An arginine stands out from a helix of the target, an AP2 domain-containing protein, and the starting antibody Fv meets it with a cluster of acidic side chains. Lysines, leucines, an alanine and a tyrosine make up much of the surrounding site. All structures and binding outcomes here come from computed predictions of the interface, not from measurement.

Target sequence: MEKQNNRVSVYKGVGWHREQQKWRSSVSQSGVKYDCGYHDSEREAAKARDRKILALGLSKSLQILKPVE

Starting design: VH: EVQLVESGGGLIQPGGSLRLSCVVSGFSINSHLMSWIRQAPGKGLEWVSVIIPGDDTDYADSVKGRFTISRDSSQNTLYLQMNSLRAEDTAVYYCARRPRRRHAWGQGTLVTVSS VL: DIQMTQSPSPLSASVGDRVTITCQASQDIHKRLNWYQQKPGKAPKLLIHDASNLQAGVPSRFSGSGSGTDFTFTISSLQPEDIATYYCQQRWDIERTFGGGTKVEIK

A model of the two together, with the target as the first chain:
Amino acid sequence: MEKQNNRVSVYKGVGWHREQQKWRSSVSQSGVKYDCGYHDSEREAAKARDRKILALGLSKSLQILKPVE
Amino acid sequence: EVQLVESGGGLIQPGGSLRLSCVVSGFSINSHLMSWIRQAPGKGLEWVSVIIPGDDTDYADSVKGRFTISRDSSQNTLYLQMNSLRAEDTAVYYCARRPRRRHAWGQGTLVTVSS
Amino acid sequence: DIQMTQSPSPLSASVGDRVTITCQASQDIHKRLNWYQQKPGKAPKLLIHDASNLQAGVPSRFSGSGSGTDFTFTISSLQPEDIATYYCQQRWDIERTFGGGTKVEIK
């Protein structure tokens, strides 16, 4: 499998973790950074970030898990 | 002002199906994390299922594949479809929203699964 | 899922006693832990949110502390009306799991 270098995501709070070869996400509020884990895709990393926002009730915009309508 | 009212419980045989409803007023369920929580007679509280904005869902292992959480935003109603019911599903079922607020829980509806 | 372990269960104490209940999370949940009181035949009532923040109208004899994985709930002077089962619940992820509960009884 060919090793991938640095990659940039279109999703806020999502980045490529070279050592894990996975997408990592996080969200920060009031000086606290919340790790949202490692994921195989950008979209899943962004979704995990949204789940953390909803779980904790953070004042951040959602990127994937938006209400329908 | 805020109300959550569960209904649809009753007596059902093992293997049967039942749909619970939770009619909500005072806030929109479409913009909130909504949960089902149950309590078997004489037992503790057990988280059952959650639905969040964007209709993403999750379930306790004990109900995966048998229960489905959903909502109807036009009627501001949360549902729990329970299939292949077992005796161990006997419980009072509560709907709940984000627990930090007043009136976060309904009063519950009893489901009894018995031959 | 995050597992929540409560102790003791059950607990007997006299009126006026200091009662302490502990809750341990299977992973770091920061301060995202709630405490509920449930009396027989009633829905649970939230007493404390985010480990230590007392809900409005809850008597000051109730308190909570802790962060990370270890949390403590305290009733400074047990009253007869405090007979209930107490539950912790983590609010770190959307799968809002509960501790097993602590039934508090008067001797």
């Amino acid at each position: 499998m060919e090793k991938q270098n640095n990659r940039v995501s279109v999703y806020k709070g999502v980045g490529w973790h070279r050592e894990q070869q996975k997408w990592r996400s996080s969200v920060s509020q009031s000086g606290v950074k919340y790790d949202c884990g490692y994921h195989d895709s950008e979209r899943e990393a962004a979704k995990a970030r949204d789940r953390k926002i909803l779980a904790l009730g953070l004042s951040k915009s959602l990127q994937i898990l938006k209400p329908v309508e | 002002e805020v109300q959550l009212v569960e209904s649809g419980g009753g007596l059902i045989q093992p293997g049967g199906s039942l749909r619970l409803s939770c009619v909500v007023s005072g806030f929109s369920i479409n913009s909130h994390l909504m949960s089902w929580i149950r309590q078997a007679p004489g037992k503790g509280l057990e988280w059952v299922s959650v639905i969040i904005p964007g209709d993403d869902t999750d379930y306790a292992d004990s109900v995966k594949g048998r229960f489905t959480i959903s909502r109807d935003s036009s009627q501001n109603t949360l549902y729990l479809q329970m299939n292949s019911l077992r005796a161990e599903d006997t419980a009072v079922y509560y709907c709940a929203r984000r627990p930090r607020r007043r009136h976060a829980w309904g009063q519950g509806t009893l489901v009894t699964v018995s031959s | 899922d995050i597992q929540m372990t409560q102790s003791p269960s059950p607990l007997s104490a006299s009126v006026g006693d200091r009662v302490t209940i502990t809750c341990q999370a299977s992973q770091d949940i920061h301060k995202r832990l709630n405490w509920y009181q449930q009396k027989p035949g009633k829905a649970p009532k939230l007493l404390i949110h985010d480990a230590s923040n007392l809900q409005a109208g809850v008597p000051s004899r109730f308190s909570g502390s802790g962060s990370g994985t270890d949390f403590t709930f305290t009733i400074s002077s047990l009253q007869p009306e405090d007979i209930a089962t107490y539950y912790c619940q983590q609010r770190w992820d959307i799968e809002r799991t509960f501790g097993g509960g602590t039934k508090v009884e008067i001797k």

Binder residues carry the prefix H: for the heavy chain or L: for the light chain, and unprefixed residues belong to the target. Numbering is sequential along each chain. The distinctive arginine is R51, which forms salt bridges with H:D56, H:D58 and L:E95. Each variant is built on the running best and compared with it.

## Variant 1: H:P53N

H:P53, in CDR-H2, rests against L54 on the target helix. The predicted effect of H:P53N on binding is neutral, so the starting design remains the running best.

The asparagine keeps the L54 contact, reaches L65 and hydrogen-bonds to its backbone. Elsewhere, L:D93 picks up a salt bridge with K52. These additions bring no clear benefit, perhaps because a new hydrogen bond has to repay the cost of shedding water.

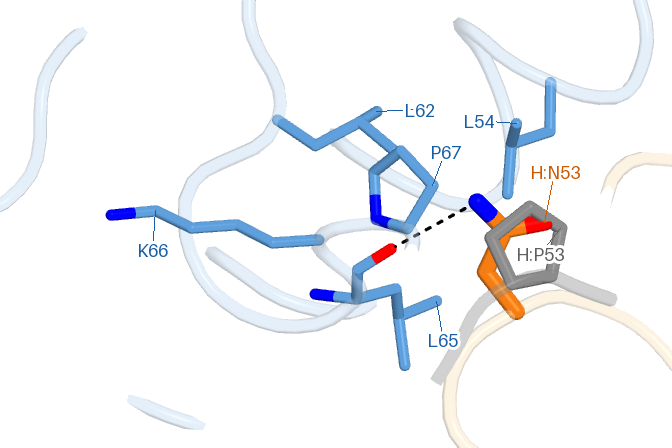
H:P53N near L54, L62 and L65, with the old side chain in gray, the new one in orange and the target's residues in blue. Only one of the repeated predictions is pictured each time, with dashes for its possible hydrogen bonds; the text counts only contacts that most of the models share.

## Variant 2: H:R98T

H:R98, in CDR-H3, only grazes G57. After H:R98T, the binder shows a predicted gain in affinity, and this variant becomes the running best.

The threonine makes no lasting contact with the target, but L:R91 now lies against L56. The benefit is probably indirect: removing a long, positive side chain may ease repulsion from a basic site or let neighboring loops settle.

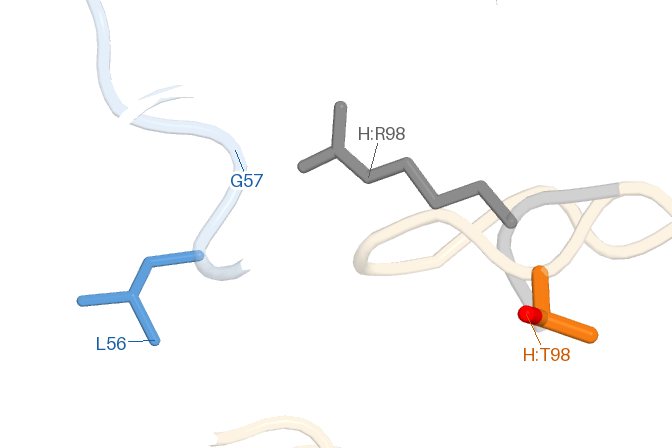
H:R98T near L56 and G57.

## Variant 3: H:P53N/L:R32Y

H:P53 touches L54. L:R32, in CDR-L1, hydrogen-bonds to Y34 and to the backbone of L56, and also leans on L56. The modelled outcome of H:P53N/L:R32Y for engagement of the target is an improvement, and both swaps are carried forward.

H:N53 contacts L54, L62 and L65. L:Y32 gives up the backbone bond, but hydrogen-bonds to Y34 and sets its ring against Y34 and L56. H:D56 gains contact with L65, while L:H30 loses Y34. An aromatic ring plausibly suits this nonpolar patch better than a charge. Still, the gain belongs to the pair, since H:P53N was tried alone only on an earlier design and L:R32Y never was.

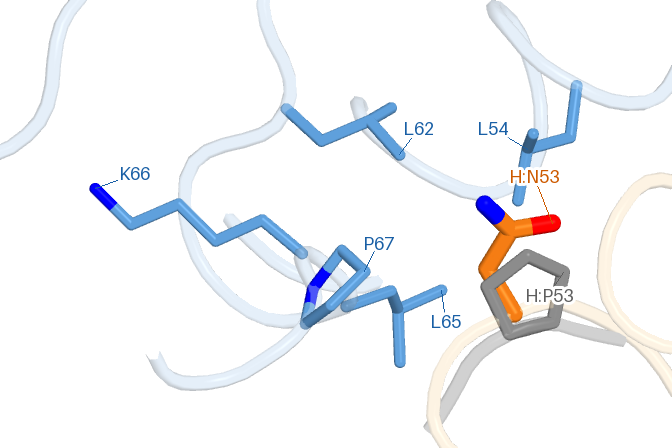
The H:P53N swap of this variant, near L54, L62 and L65.

## Variant 4: H:L33Y/H:N53Y

H:L33, in CDR-H1, just brushes L54, while H:N53 sits against L54, L62 and L65. H:L33Y/H:N53Y reads as a probable loss in predicted affinity, and neither swap is kept.

H:Y33 reaches L54 and A55. H:Y53 holds L54 and L62 but trades L65 for P67. Two large rings around L54 may crowd the interface despite the added contact, though the loss cannot be assigned to either one.

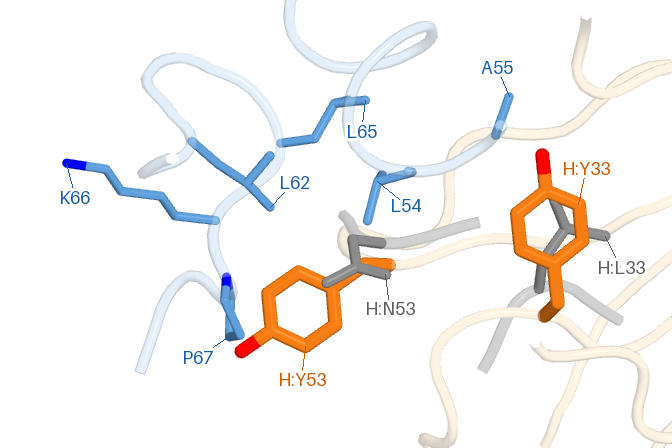
H:L33Y/H:N53Y near L54, A55, L62, L65 and P67.

## Variant 5: L:Y32F

L:Y32 lies against Y34 and L56 and hydrogen-bonds to Y34. With L:Y32F, binding to the target is predicted to be better, making this the new running best.

The phenylalanine keeps both nonpolar contacts without the hydrogen bond, and L:H30 regains Y34. This swap removes only a hydroxyl, so the ring appears to be what the patch favors. The hydroxyl may have cost more to bury than its bond returned.

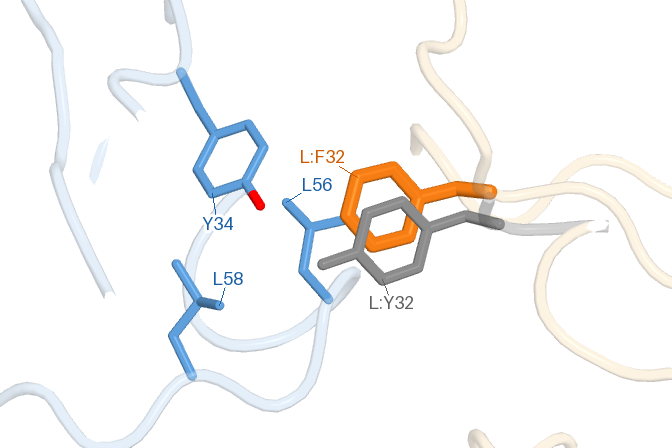
L:Y32F near Y34, L56 and L58.

## Variant 6: L:R96E

L:R96, in CDR-L3, donates a hydrogen bond to the backbone of A55. L:R96E is computed to be unfavorable for binding and is set aside.

The glutamate finds no stable partner on the target. H:L33 moves onto L54, but the salt bridge between L:E95 and R51 disappears. A carboxylate cannot donate to a backbone carbonyl, and it may also disturb the acidic L:E95 next door. A basic target evidently need not welcome negative charge everywhere.

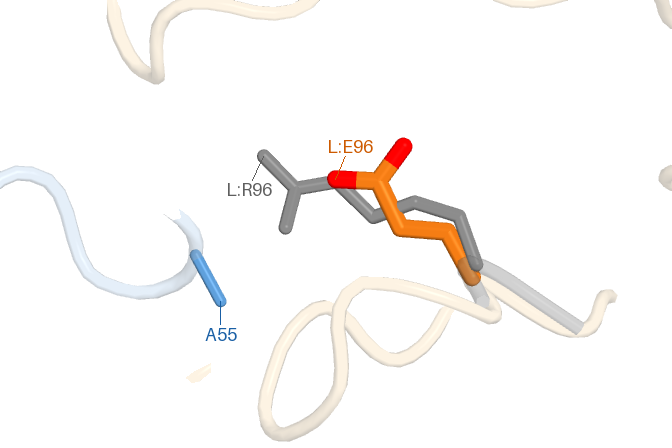
L:R96E near A55.

## Variant 7: H:L33T

H:L33 makes only glancing contact with L54. The predicted effect of H:L33T on binding is detrimental, so the leucine stays.

The threonine has no persistent target contact. L:I94 shifts from R51 toward L54, L:R96 settles against A55, and a hydrogen bond from the H:T57 backbone to R51 is lost. The leucine may help support the surrounding loops, a role that its slight direct contact would not reveal.

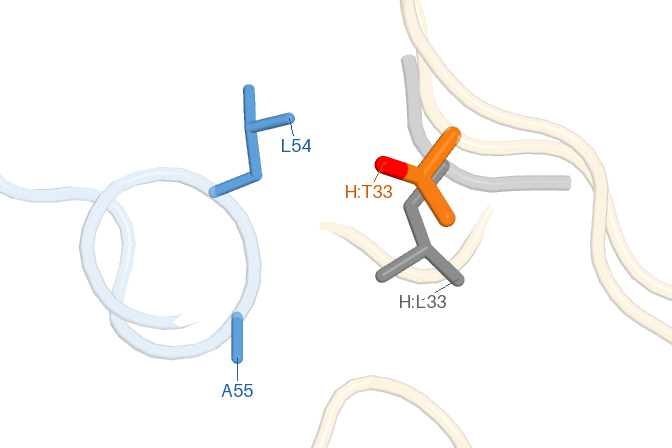
H:L33T near L54 and A55.

## Variant 8: L:R91H/L:R96V

L:R91, in CDR-L3, hydrogen-bonds to the backbones of A55 and L56 and lies along L56. L:R96 also bonds to the A55 backbone. After L:R91H/L:R96V, the binder shows parity in predicted affinity with the running best, which is retained.

L:H91 keeps the A55 bond and the contact with L56, while L:V96 holds nothing on the target. The heavy chain rearranges: H:N53 and H:R100 gain hydrogen bonds to the backbones of L65 and G57, and H:L33 meets L54. Meanwhile H:I52 loses L54, H:N53 loses L62 and H:T57 loses R51. Gains and losses may cancel, and the two swaps cannot be judged separately.

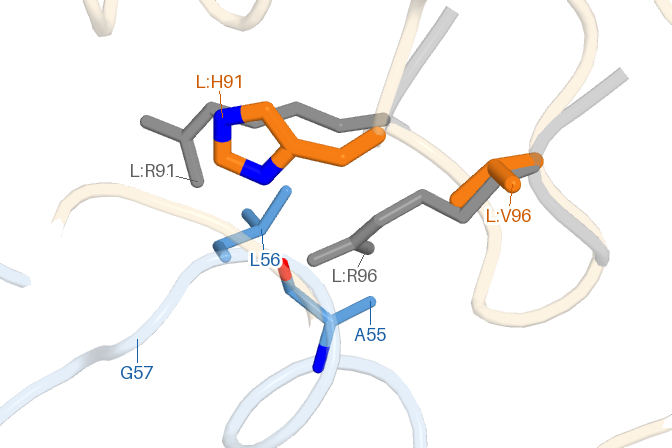
L:R91H/L:R96V near A55, L56 and G57.

## Variant 9: L:R91K

L:R91 bonds to the backbones of A55 and L56, where the target helix ends. The modelled outcome of L:R91K for engagement of the target is a loss, and the arginine is kept.

The lysine still touches L56 but makes neither hydrogen bond. L:R96 gains nonpolar contact with A55, while H:T57 and L:E95 let go of R51. Since the charge is unchanged, what probably matters is placing a donor against the carbonyls exposed at the helix end, as arginine does and histidine partly does.

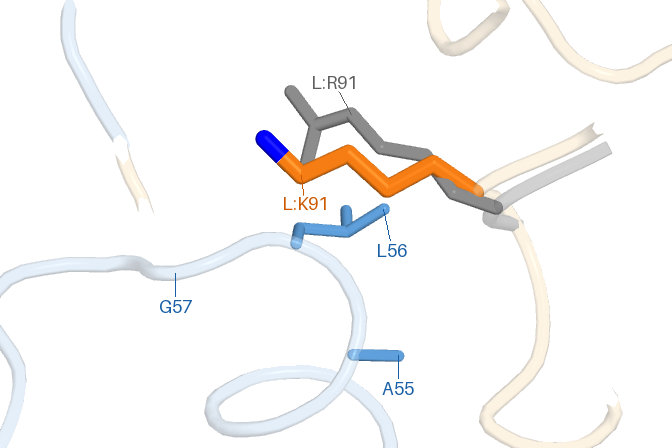
L:R91K near A55, L56 and G57.

## Variant 10: H:D56G/L:I94R

H:D56, in CDR-H2, forms salt bridges with K47 and R51 and touches L65. L:I94, in CDR-L3, rests against R51 and A55. H:D56G/L:I94R reads as a large loss in predicted affinity and is dropped.

The variant cannot be placed reliably on the target, so its contacts are unknown. One swap removes a negative partner of R51 and the other puts a positive charge beside it. Either or both could be responsible.

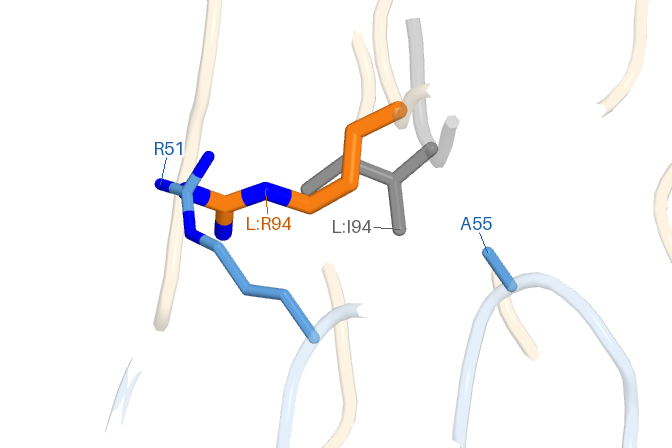
L:I94R near R51 and A55, with the variant laid onto the earlier design's pose.

## Variant 11: L:R91Y

L:R91 pairs its backbone hydrogen bonds to A55 and L56 with nonpolar contact to L56. With L:R91Y, binding to the target is predicted to be far poorer, and the running best stands.

The tyrosine only skims A55 and L56. L:R96 gains contact with A55, and L:E95 loses its salt bridge with R51. The large, rigid ring seems unable to reproduce either the arginine's bonds or its fit, whereas lysine at least stays against L56.

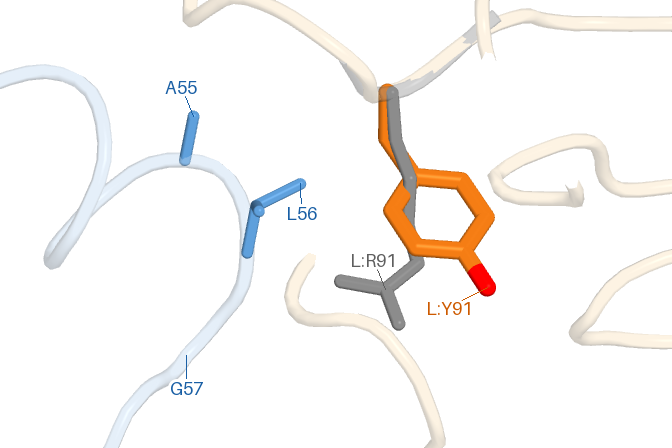
L:R91Y near A55, L56 and G57.

## Variant 12: L:D93E

L:D93, in CDR-L3, forms a salt bridge with K52. L:D93E is computed to be neutral for binding and is not carried forward.

The longer glutamate makes only faint contact with K52 and A55, and the H:T57 bond to R51 drops out. Neither that bond nor a close salt bridge to K52 appears essential, although the retained negative charge may still help at a distance.

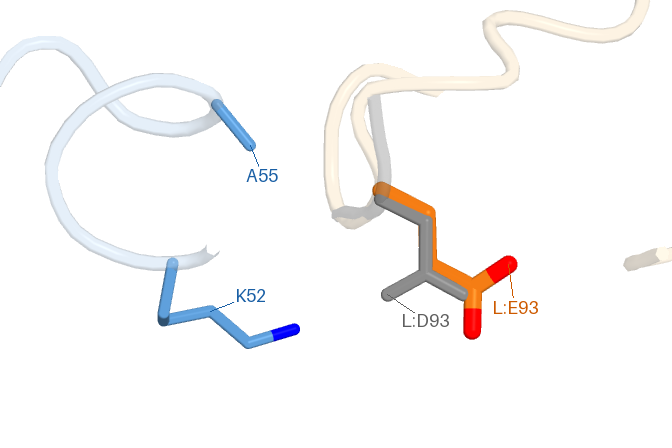
L:D93E near K52 and A55.

## Variant 13: L:I94V

L:I94 sits against R51 and A55 on the face of the helix. The predicted effect of L:I94V on binding is neutral, leaving the running best unchanged.

Valine keeps both contacts, and only the H:T57 bond to R51 is lost. The extra carbon of isoleucine seems to add little.

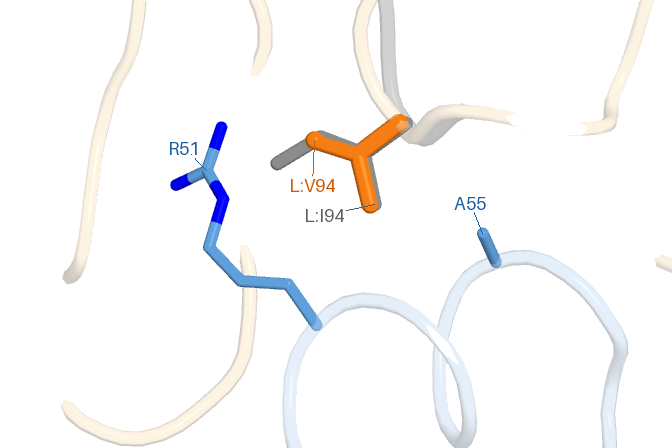
L:I94V near R51 and A55.

## Variant 14: L:F32N

L:F32 covers Y34 and L56. After L:F32N, the binder shows a large predicted loss in affinity, so the phenylalanine stays.

The asparagine touches L56 but no longer reaches Y34, and no other contact changes. A small polar side chain probably leaves this patch poorly covered, which agrees with the earlier preference for a plain aromatic ring.

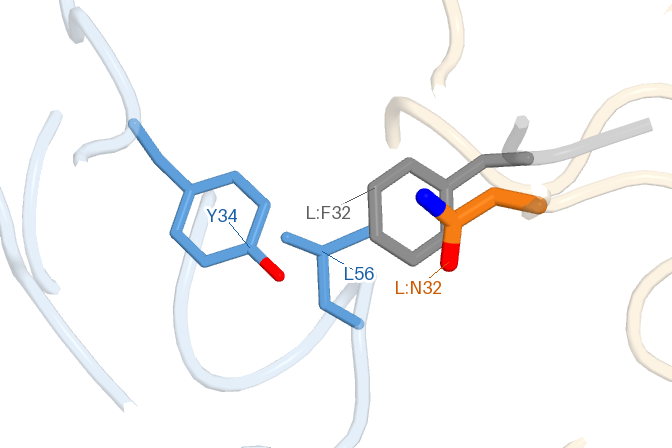
L:F32N near Y34 and L56.

## Variant 15: L:I94L

L:I94 supplies a branched nonpolar surface to R51 and A55. The modelled outcome of L:I94L for engagement of the target is no real change, and the isoleucine is retained.

Leucine keeps both contacts, suggesting that the exact aliphatic shape matters little. The H:T57 bond and the salt bridges of L:D93 and L:E95 all disappear without clear cost. Loss of the L:E95 bridge alone is therefore unlikely to explain the earlier declines.

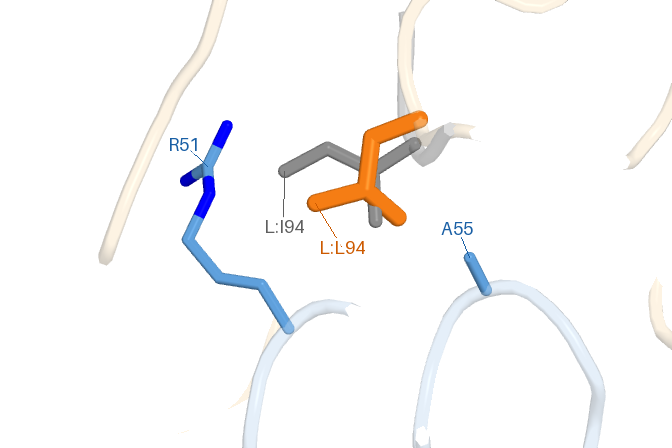
L:I94L near R51 and A55.

## Variant 16: L:R96L

L:R96 reaches the target through its hydrogen bond to the A55 backbone. L:R96L reads as a probable loss in predicted affinity and is not kept.

The leucine makes no lasting target contact. H:L33 and H:R100 gain contact with L54 and G57, while H:T57 loses R51. As with glutamate, the missing A55 bond is a plausible cause. Valine also lacks that bond yet broke even alongside L:R91H, so the loss can apparently be offset.

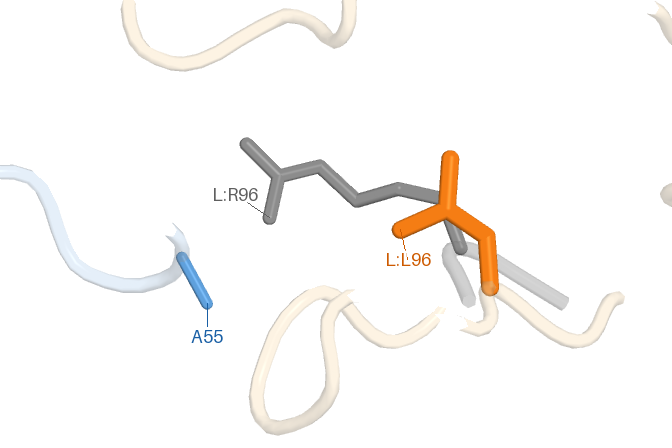
L:R96L near A55.

## What the target wants

The overall best is variant 5, which differs from the start by H:P53N/H:R98T/L:R32F. It is predicted to bind far better than the starting design, and its interface is modelled with confidence.

Final design: VH: EVQLVESGGGLIQPGGSLRLSCVVSGFSINSHLMSWIRQAPGKGLEWVSVIINGDDTDYADSVKGRFTISRDSSQNTLYLQMNSLRAEDTAVYYCARTPRRRHAWGQGTLVTVSS VL: DIQMTQSPSPLSASVGDRVTITCQASQDIHKFLNWYQQKPGKAPKLLIHDASNLQAGVPSRFSGSGSGTDFTFTISSLQPEDIATYYCQQRWDIERTFGGGTKVEIK

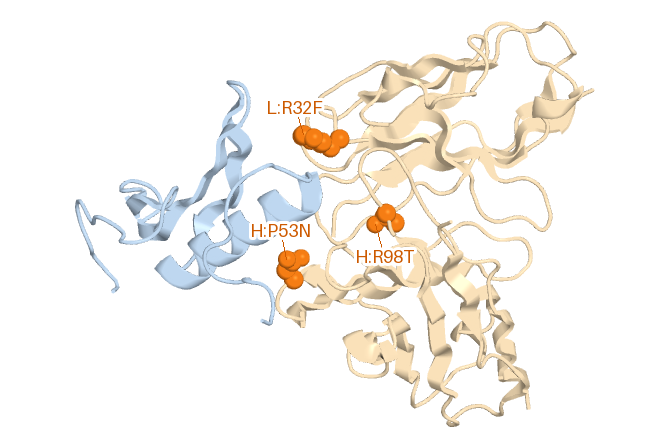
The whole final complex, with the target in pale blue, the binder in pale orange and the side chains that differ from the start as orange spheres.

The predictions favor aromatic cover over Y34 and L56. Phenylalanine does best among the residues tried at L:32, with L:H30 and L:W92 alongside. They also favor hydrogen-bond donors aimed at the backbone of A55 and L56, supplied by L:R91 and L:R96. Histidine and valine at those positions break even as a pair.

Around K47 and R51, the favored design keeps H:D56, H:D58 and L:E95 acidic, although none was swapped alone. L:94 accepts isoleucine, valine or leucine, and L:93 takes either acid. H:I52 and H:N53 cover L54, with leucine nearby at H:33, and threonine is preferred to arginine at H:98.

The predictions disfavor asparagine at L:32, lysine and especially tyrosine at L:91, glutamate or leucine at L:96, and threonine at H:33. They also disfavor paired tyrosines at H:33 and H:53, and they weigh heavily against removing the acid at H:56 while adding a positive charge at L:94.